The target is a bacterial ABM domain-containing protein.

Target sequence: MFARFYKFYITSEYFDDLLKFFDEKAKPLIESVDGHLGIHSVRTSETECIMVSFYTNKDAAEAASEKAAVIFVEMGKWMSAPPEVMGEGEVLRSLNLGH

Starting nanobody binder, numbered sequentially: QVQLVESGGGLVQPGGSLRLSCAASGSISRLSVLGWYRQAPGKQRELVAHIGIFGIANYADSVKGRFTISRDNAKNTVYLQMNSLKPEDTAVYYCNERVITLTTSGGISYEMSDSWGQGTQVTVSS

Here is the predicted structure of the unmutated complex.
Amino acid sequence: MFARFYKFYITSEYFDDLLKFFDEKAKPLIESVDGHLGIHSVRTSETECIMVSFYTNKDAAEAASEKAAVIFVEMGKWMSAPPEVMGEGEVLRSLNLGH
Amino acid sequence: QVQLVESGGGLVQPGGSLRLSCAASGSISRLSVLGWYRQAPGKQRELVAHIGIFGIANYADSVKGRFTISRDNAKNTVYLQMNSLKPEDTAVYYCNERVITLTTSGGISYEMSDSWGQGTQVTVSS
């Protein structure tokens, strides 16, 4: 399993618009990507969020980069800076506590 | 390299209508956000409307219900239909293309860039 971390810089008044776009448009696109295992998005401040994306392997992560760019283009309406790739790599451990 | 050329500006009476067009002289990216901004004398440039690749439009509150943005990717053109014009709509109107570019050399990264037209004057006066 492979993961990539993104940082987004969002104008604070547009977070609701961003979340609506995610729910209505980005989710179906993400679900259509072979080897995409899911995402978590975390609001870290009024103007920032961090998203982690999970993939079956590194090749799936690379193949997904162009479809991610499509989503990021639309998000550009609400961003103050380009998305930052904070890092990526092999997932060393996963622990689900079943809540 | 894309050049954006606005047209359709002019003088109109309050309550009138204008249709602005912005044509690209190069290949406009289908993967872009297209927009209209305006700048009145002594004021900062402000967003009027933008439209993404999914056809989702956003508008400034001051123009909602009066202005409509649309894009025709086959013609490389973005339009702004302006109805019920008011004196406060007087400004230079600028076409914008915002592109986010994926770069894979040296790792995955994204860049954001804007292209601007030269502007077209809209004057709403009796």

All structures and outcomes here come from computation rather than measurement.

Problem: How do the binder replacements V33I, I53H and Y110T affect recognition of the target?

Solution: Predicted recognition suffers greatly, and no reliable pose emerges. V33 lay against target V73 and K77, I53 against target V70, and Y110 against target A69, F72 and V85. Threonine may be too small to cover that last patch, though any of the changes could be responsible.

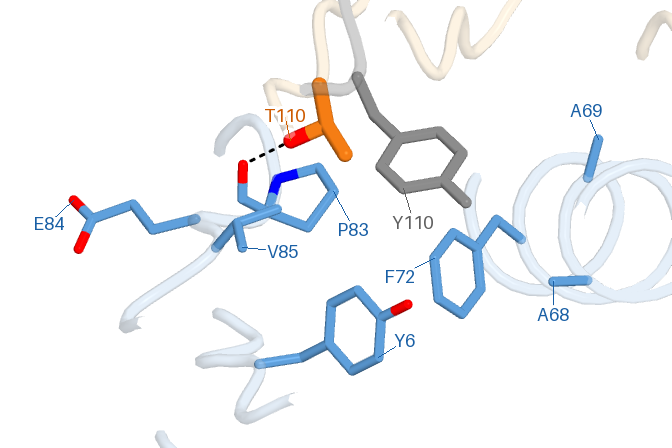
Y110T near target A69, F72 and V85, with the old side chain gray, the new one orange and target residues blue. Each close-up shows one of several predicted models, with close polar atoms joined by dashes; the text counts only contacts that most of the models share.

Problem: Would the binder bind better or worse after L31F and G52A?

Solution: Far worse, the prediction says, with no dependable pose. In CDR1, L31 rested on target V70; in CDR2, G52 grazed target E74 and K77. Both replacements add bulk, perhaps where there is little room.

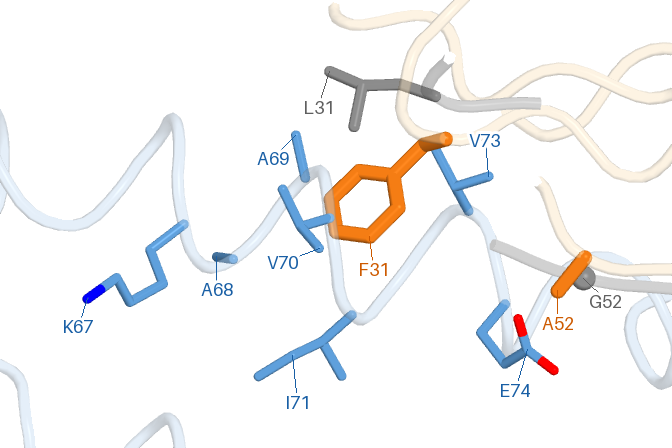
L31F and G52A, overlaid on the parent pose, near target V70, V73 and E74.

Problem: Do Y110W and S113Y improve or worsen binding?

Solution: Neither; they look neutral in the model, so the parent sequence stays. In CDR3, W110 keeps target A69 and F72 and reaches A68 and P83, but gives up target V85 and the hydrogen bond to the S65 backbone. These gains and losses may cancel. Binder position 113 makes no lasting contact either way.

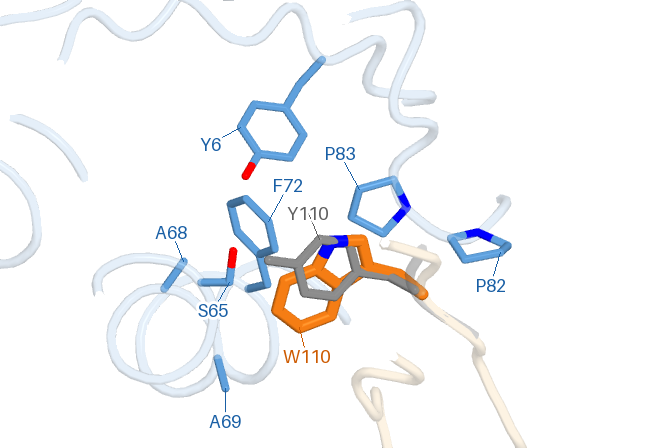
Y110W near target S65, A68, A69, F72 and P83.

Problem: What do S32F, H50Q and I100Y do to recognition?

Solution: Predicted recognition suffers, and the pose becomes uncertain. S32 only brushed target V73, H50 leaned on target K77, and I100 sat on target F72 and V73. The new aromatic rings may crowd this helix.

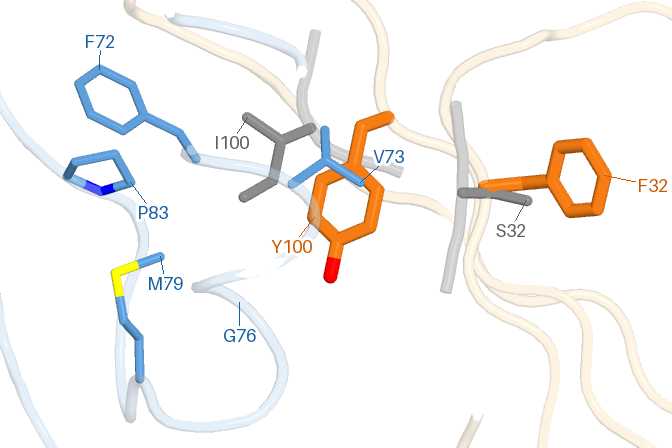
I100Y and S32F near target F72, V73 and G76.

Problem: Would binding be better or worse after G52Y, N58G and Y110R?

Solution: Much worse, as modelled, with no trustworthy pose. Glycine cannot make N58's side-chain hydrogen bond to target K77, arginine brings charge to a largely nonpolar patch, and tyrosine greatly enlarges binder position 52. Each could contribute.

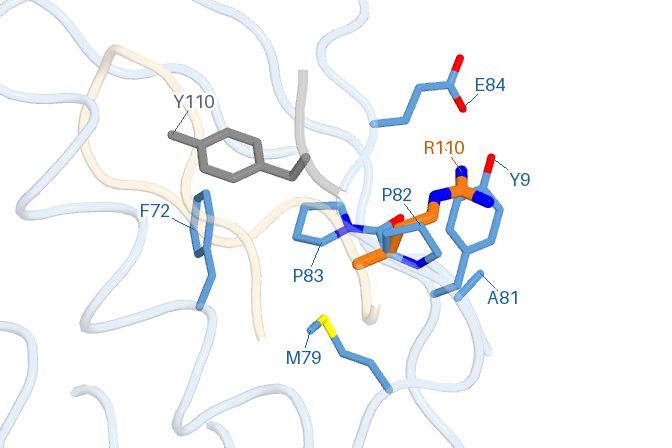
Y110R, overlaid on the parent pose, near target F72, P82 and P83.

Problem: Do G52T and L102V help or harm binding?

Solution: They harm predicted binding severely, leaving the pose unresolved. Valine shortens a CDR3 side chain that touched target S65 and E66, while threonine adds a branched group beside target E74 and K77 that may not fit.

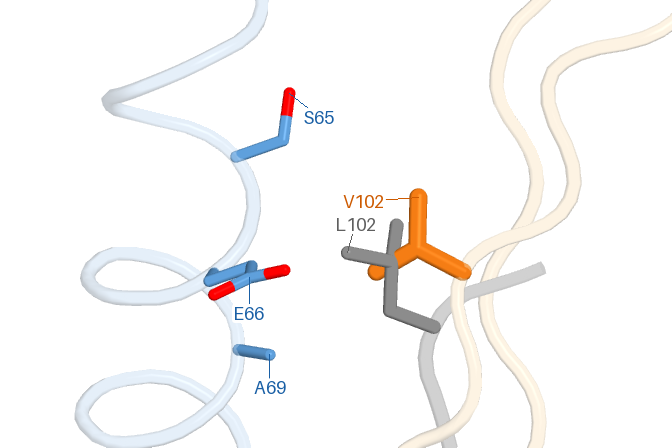
L102V near target S65, E66 and A69.

Problem: How does recognition respond to N58D, T101K and Y110W?

Solution: Predicted recognition improves, and this becomes the parent sequence. Where N58 hydrogen-bonded to target K77, D58 forms a salt bridge and also hydrogen-bonds to target W78, despite the like charge of target D17 nearby. W110 packs as in round 3, and K101 has no persistent contact. That round was neutral, so D58 is the likeliest contributor, although it is not tested alone.

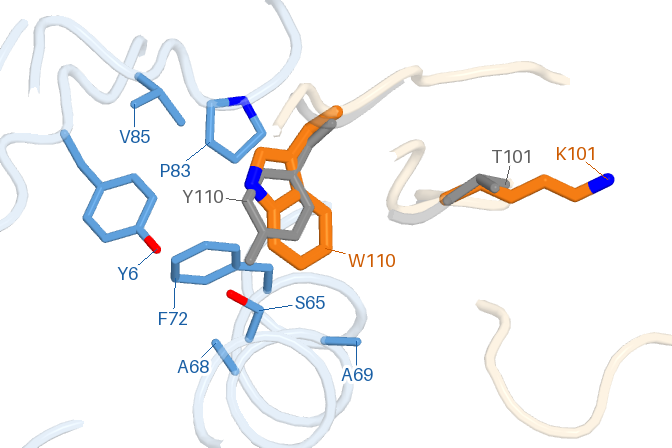
Y110W and T101K, with target A68, A69, F72 and P83.

Problem: Is binding stronger or weaker after G52W, F54I and I100H?

Solution: It is predicted to be far weaker, with no convincing pose. F54 spanned target F21, K25, L29, V70 and E74, a surface isoleucine probably covers less well. Histidine also makes binder position 100 more polar against target F72, and tryptophan may crowd CDR2.

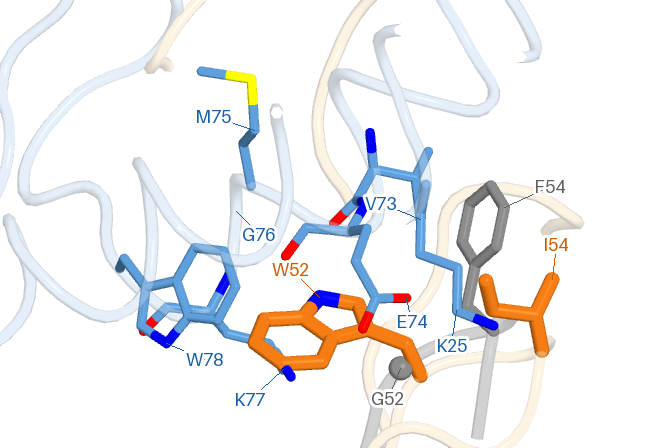
F54I and G52W, overlaid on the parent pose, near target K25, E74 and K77.

Problem: Do S32I and F54Q improve or worsen binding?

Solution: They worsen computed binding sharply, and no pose is secure. Isoleucine adds bulk beside target V73. Glutamine substitutes a polar amide for the ring lying on target F21 and L29, plausibly a poor match for those hydrophobic residues.

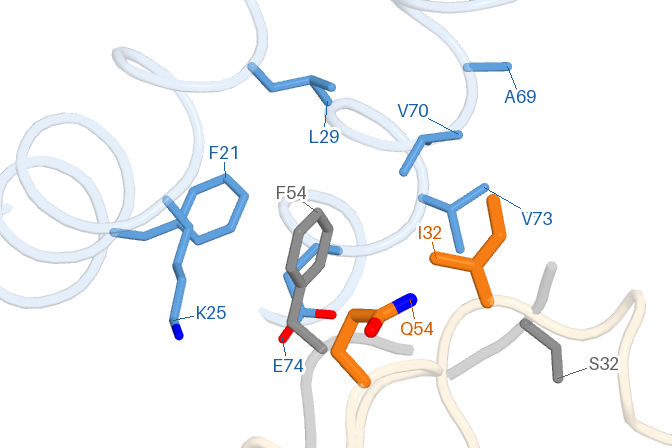
F54Q and S32I, overlaid on the parent pose, near target F21, L29 and V73.

Problem: What effect do G52L and D58E have on recognition?

Solution: Modelled recognition suffers badly, with no reliable pose. Glutamate keeps the charge, but its extra length may misalign it with target K77 and W78. Leucine's bulk at binder position 52 could equally explain the result.

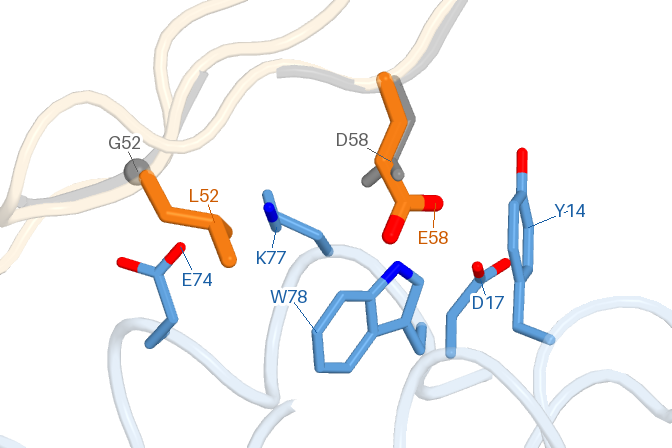
D58E and G52L, overlaid on the parent pose, near target E74, K77 and W78.

Problem: Would the binder do better or worse with V99T and T104S?

Solution: Better, by prediction, and both pass into the parent sequence. Neither position steadily touches the target before or after. Elsewhere, binder G106 and G107 gain backbone hydrogen bonds to target R4, while W110 loses target P83. The benefit may come indirectly, through the shape of CDR3.

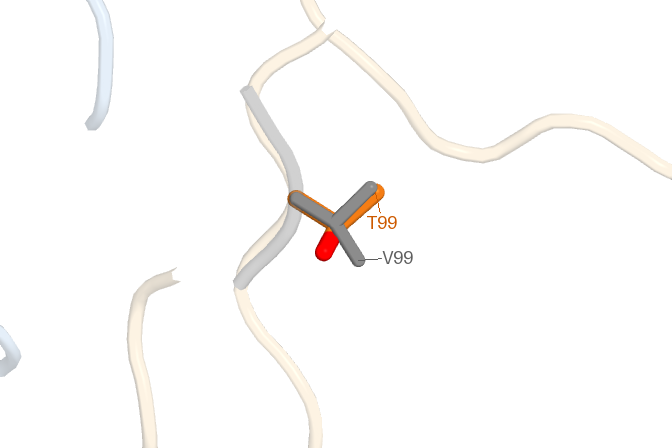
V99T, with no target residue close enough to draw.

Problem: Do G52A and G107S strengthen or weaken binding?

Solution: They greatly weaken predicted binding, and the pose is left in doubt. G107 bonded to target R4 through its backbone, perhaps in a conformation serine disfavors. However, G52A also featured in round 2's large decline.

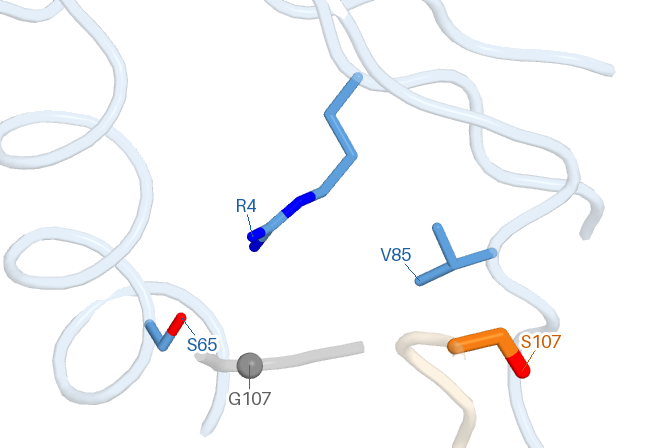
G107S, overlaid on the parent pose, near target R4, S65 and V85.

Problem: How do A57W and D58T affect recognition?

Solution: Predicted recognition falls steeply, without a dependable pose. Threonine cannot form D58's salt bridge with target K77, and tryptophan may be too large where A57 just skimmed that same lysine.

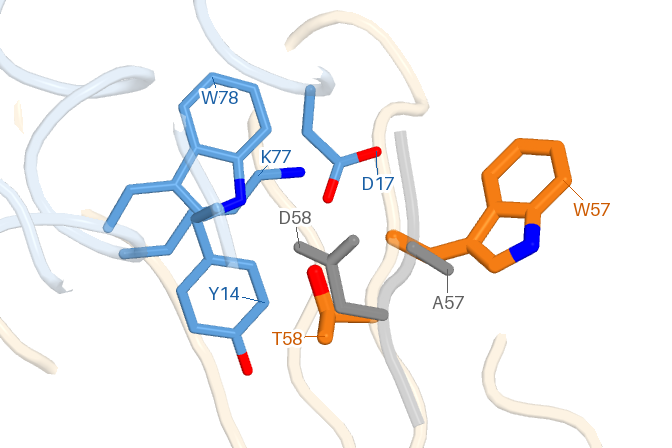
D58T and A57W, overlaid on the parent pose, near target Y14, D17, K77 and W78.

Problem: Would binding be better or worse after L102N and E111K?

Solution: Better, in the model, and the parent sequence takes both. N102 gives up leucine's contact with target S65, while binder G106 gains a backbone hydrogen bond to that serine. K111, like the glutamate before it, only grazes target P82. The new bond may help, but the contacts do not show which replacement matters.

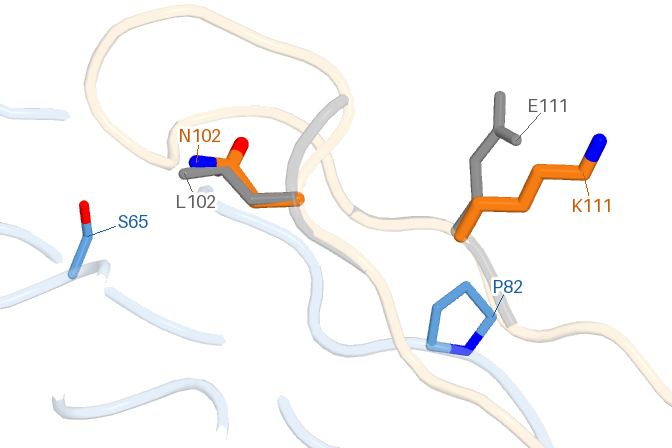
L102N and E111K near target S65 and P82.

Problem: Do F54P and G106S improve or worsen binding?

Solution: They worsen expected binding drastically, with no credible pose. Proline removes F54's ring and restricts a backbone that hydrogen-bonded to target E74. Serine may disturb the binder's backbone bonds from position 106 to target R4 and S65.

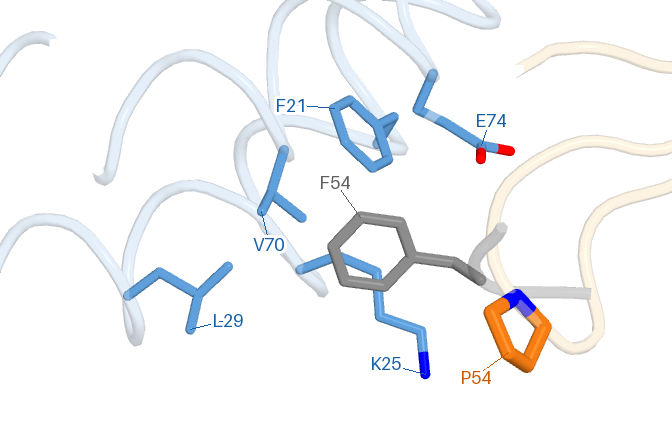
F54P, overlaid on the parent pose, near target F21, K25, L29 and E74.

Problem: What happens to recognition with L31Y and R98H?

Solution: Predicted recognition suffers greatly. Y31 now packs against target V70 and V73, which leucine only brushed. H98 still touches target G76 but loses arginine's hydrogen bonds to the target backbone at G76 and M79. Histidine is probably too short, and the added packing does not appear to compensate.

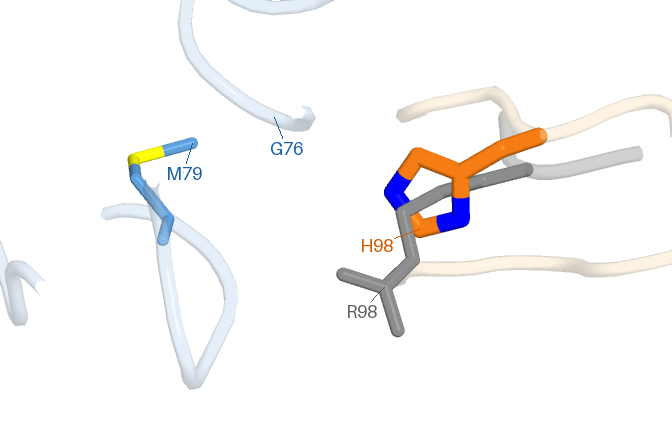
R98H near target G76 and M79.

Problem: Would the binder bind better or worse after G52S and I53L?

Solution: Far worse, as computed. S52 gains a hydrogen bond to target E74, but L53 loses isoleucine's hold on target V70 and V73, and binder positions 53 and 54 both lose their backbone bonds to target E74. Either replacement may have displaced the loop.

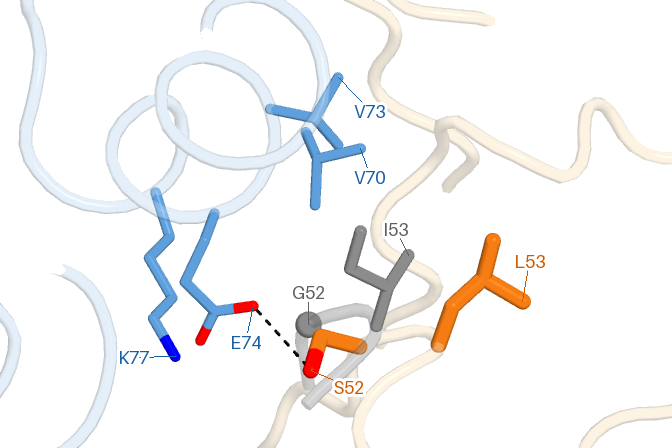
I53L and G52S near target V70, V73, E74 and K77.

Problem: Do I53Y and F54L help or harm binding?

Solution: They harm predicted binding greatly. The backbone bonds to target E74 survive, but Y53 loses target V73, and L54 no longer reaches target F21, K25 or L29. Binder D58 also loses its bond to target W78. Hydrophobicity alone seems insufficient here without the matching shape.

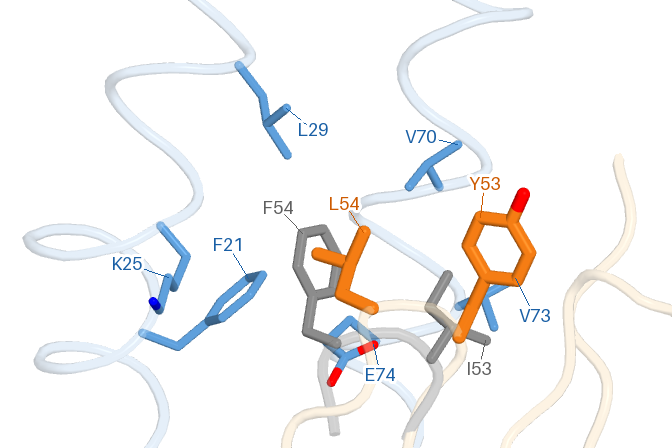
F54L and I53Y near target F21, K25, L29, V70 and V73.

The best design comes from round 14 and carries N58D, V99T, T101K, L102N, T104S, Y110W and E111K. It is predicted to bind far better than the start, with a confidently modelled interface.

Final sequence: QVQLVESGGGLVQPGGSLRLSCAASGSISRLSVLGWYRQAPGKQRELVAHIGIFGIADYADSVKGRFTISRDNAKNTVYLQMNSLKPEDTAVYYCNERTIKNTSSGGISWKMSDSWGQGTQVTVSS

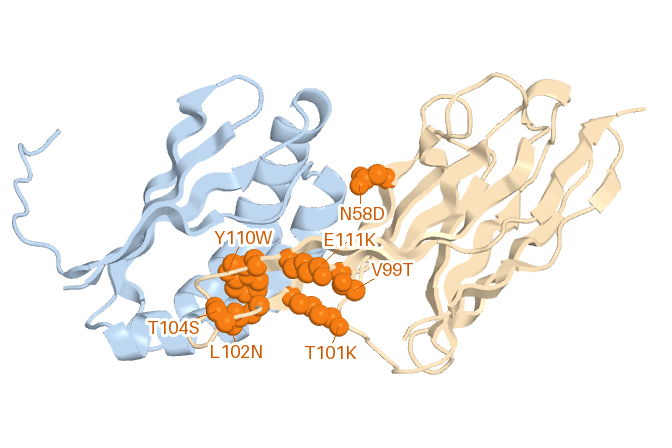
The final complex, with the target pale blue, the binder pale orange and side chains that differ from the start as orange spheres.

Every round changes several residues, so the preferences at single positions are inferences. In CDR2, the predictions favor isoleucine at 53 against target V70 and V73, and phenylalanine at 54 across target F21, K25 and L29, with both backbones bonded to target E74. They favor a short acidic side chain at 58 for target K77 and W78, with binder V33 and H50 also flanking that lysine.

In CDR3, they favor arginine at 98 to reach the target backbone at G76 and M79, a compact hydrophobic residue at 100 on target F72 and V73, and a large aromatic at 110 over target A69 and F72. Binder G106 and G107 supply backbone bonds to target R4, while I108 and M112 cover target V85 and P82.

The predictions argue most consistently against adding a side chain at binder G52 or replacing F54 or I53, since every such variant fares far worse. They leave more freedom at CDR3 positions with little direct contact, such as 99, 101, 104 and 111.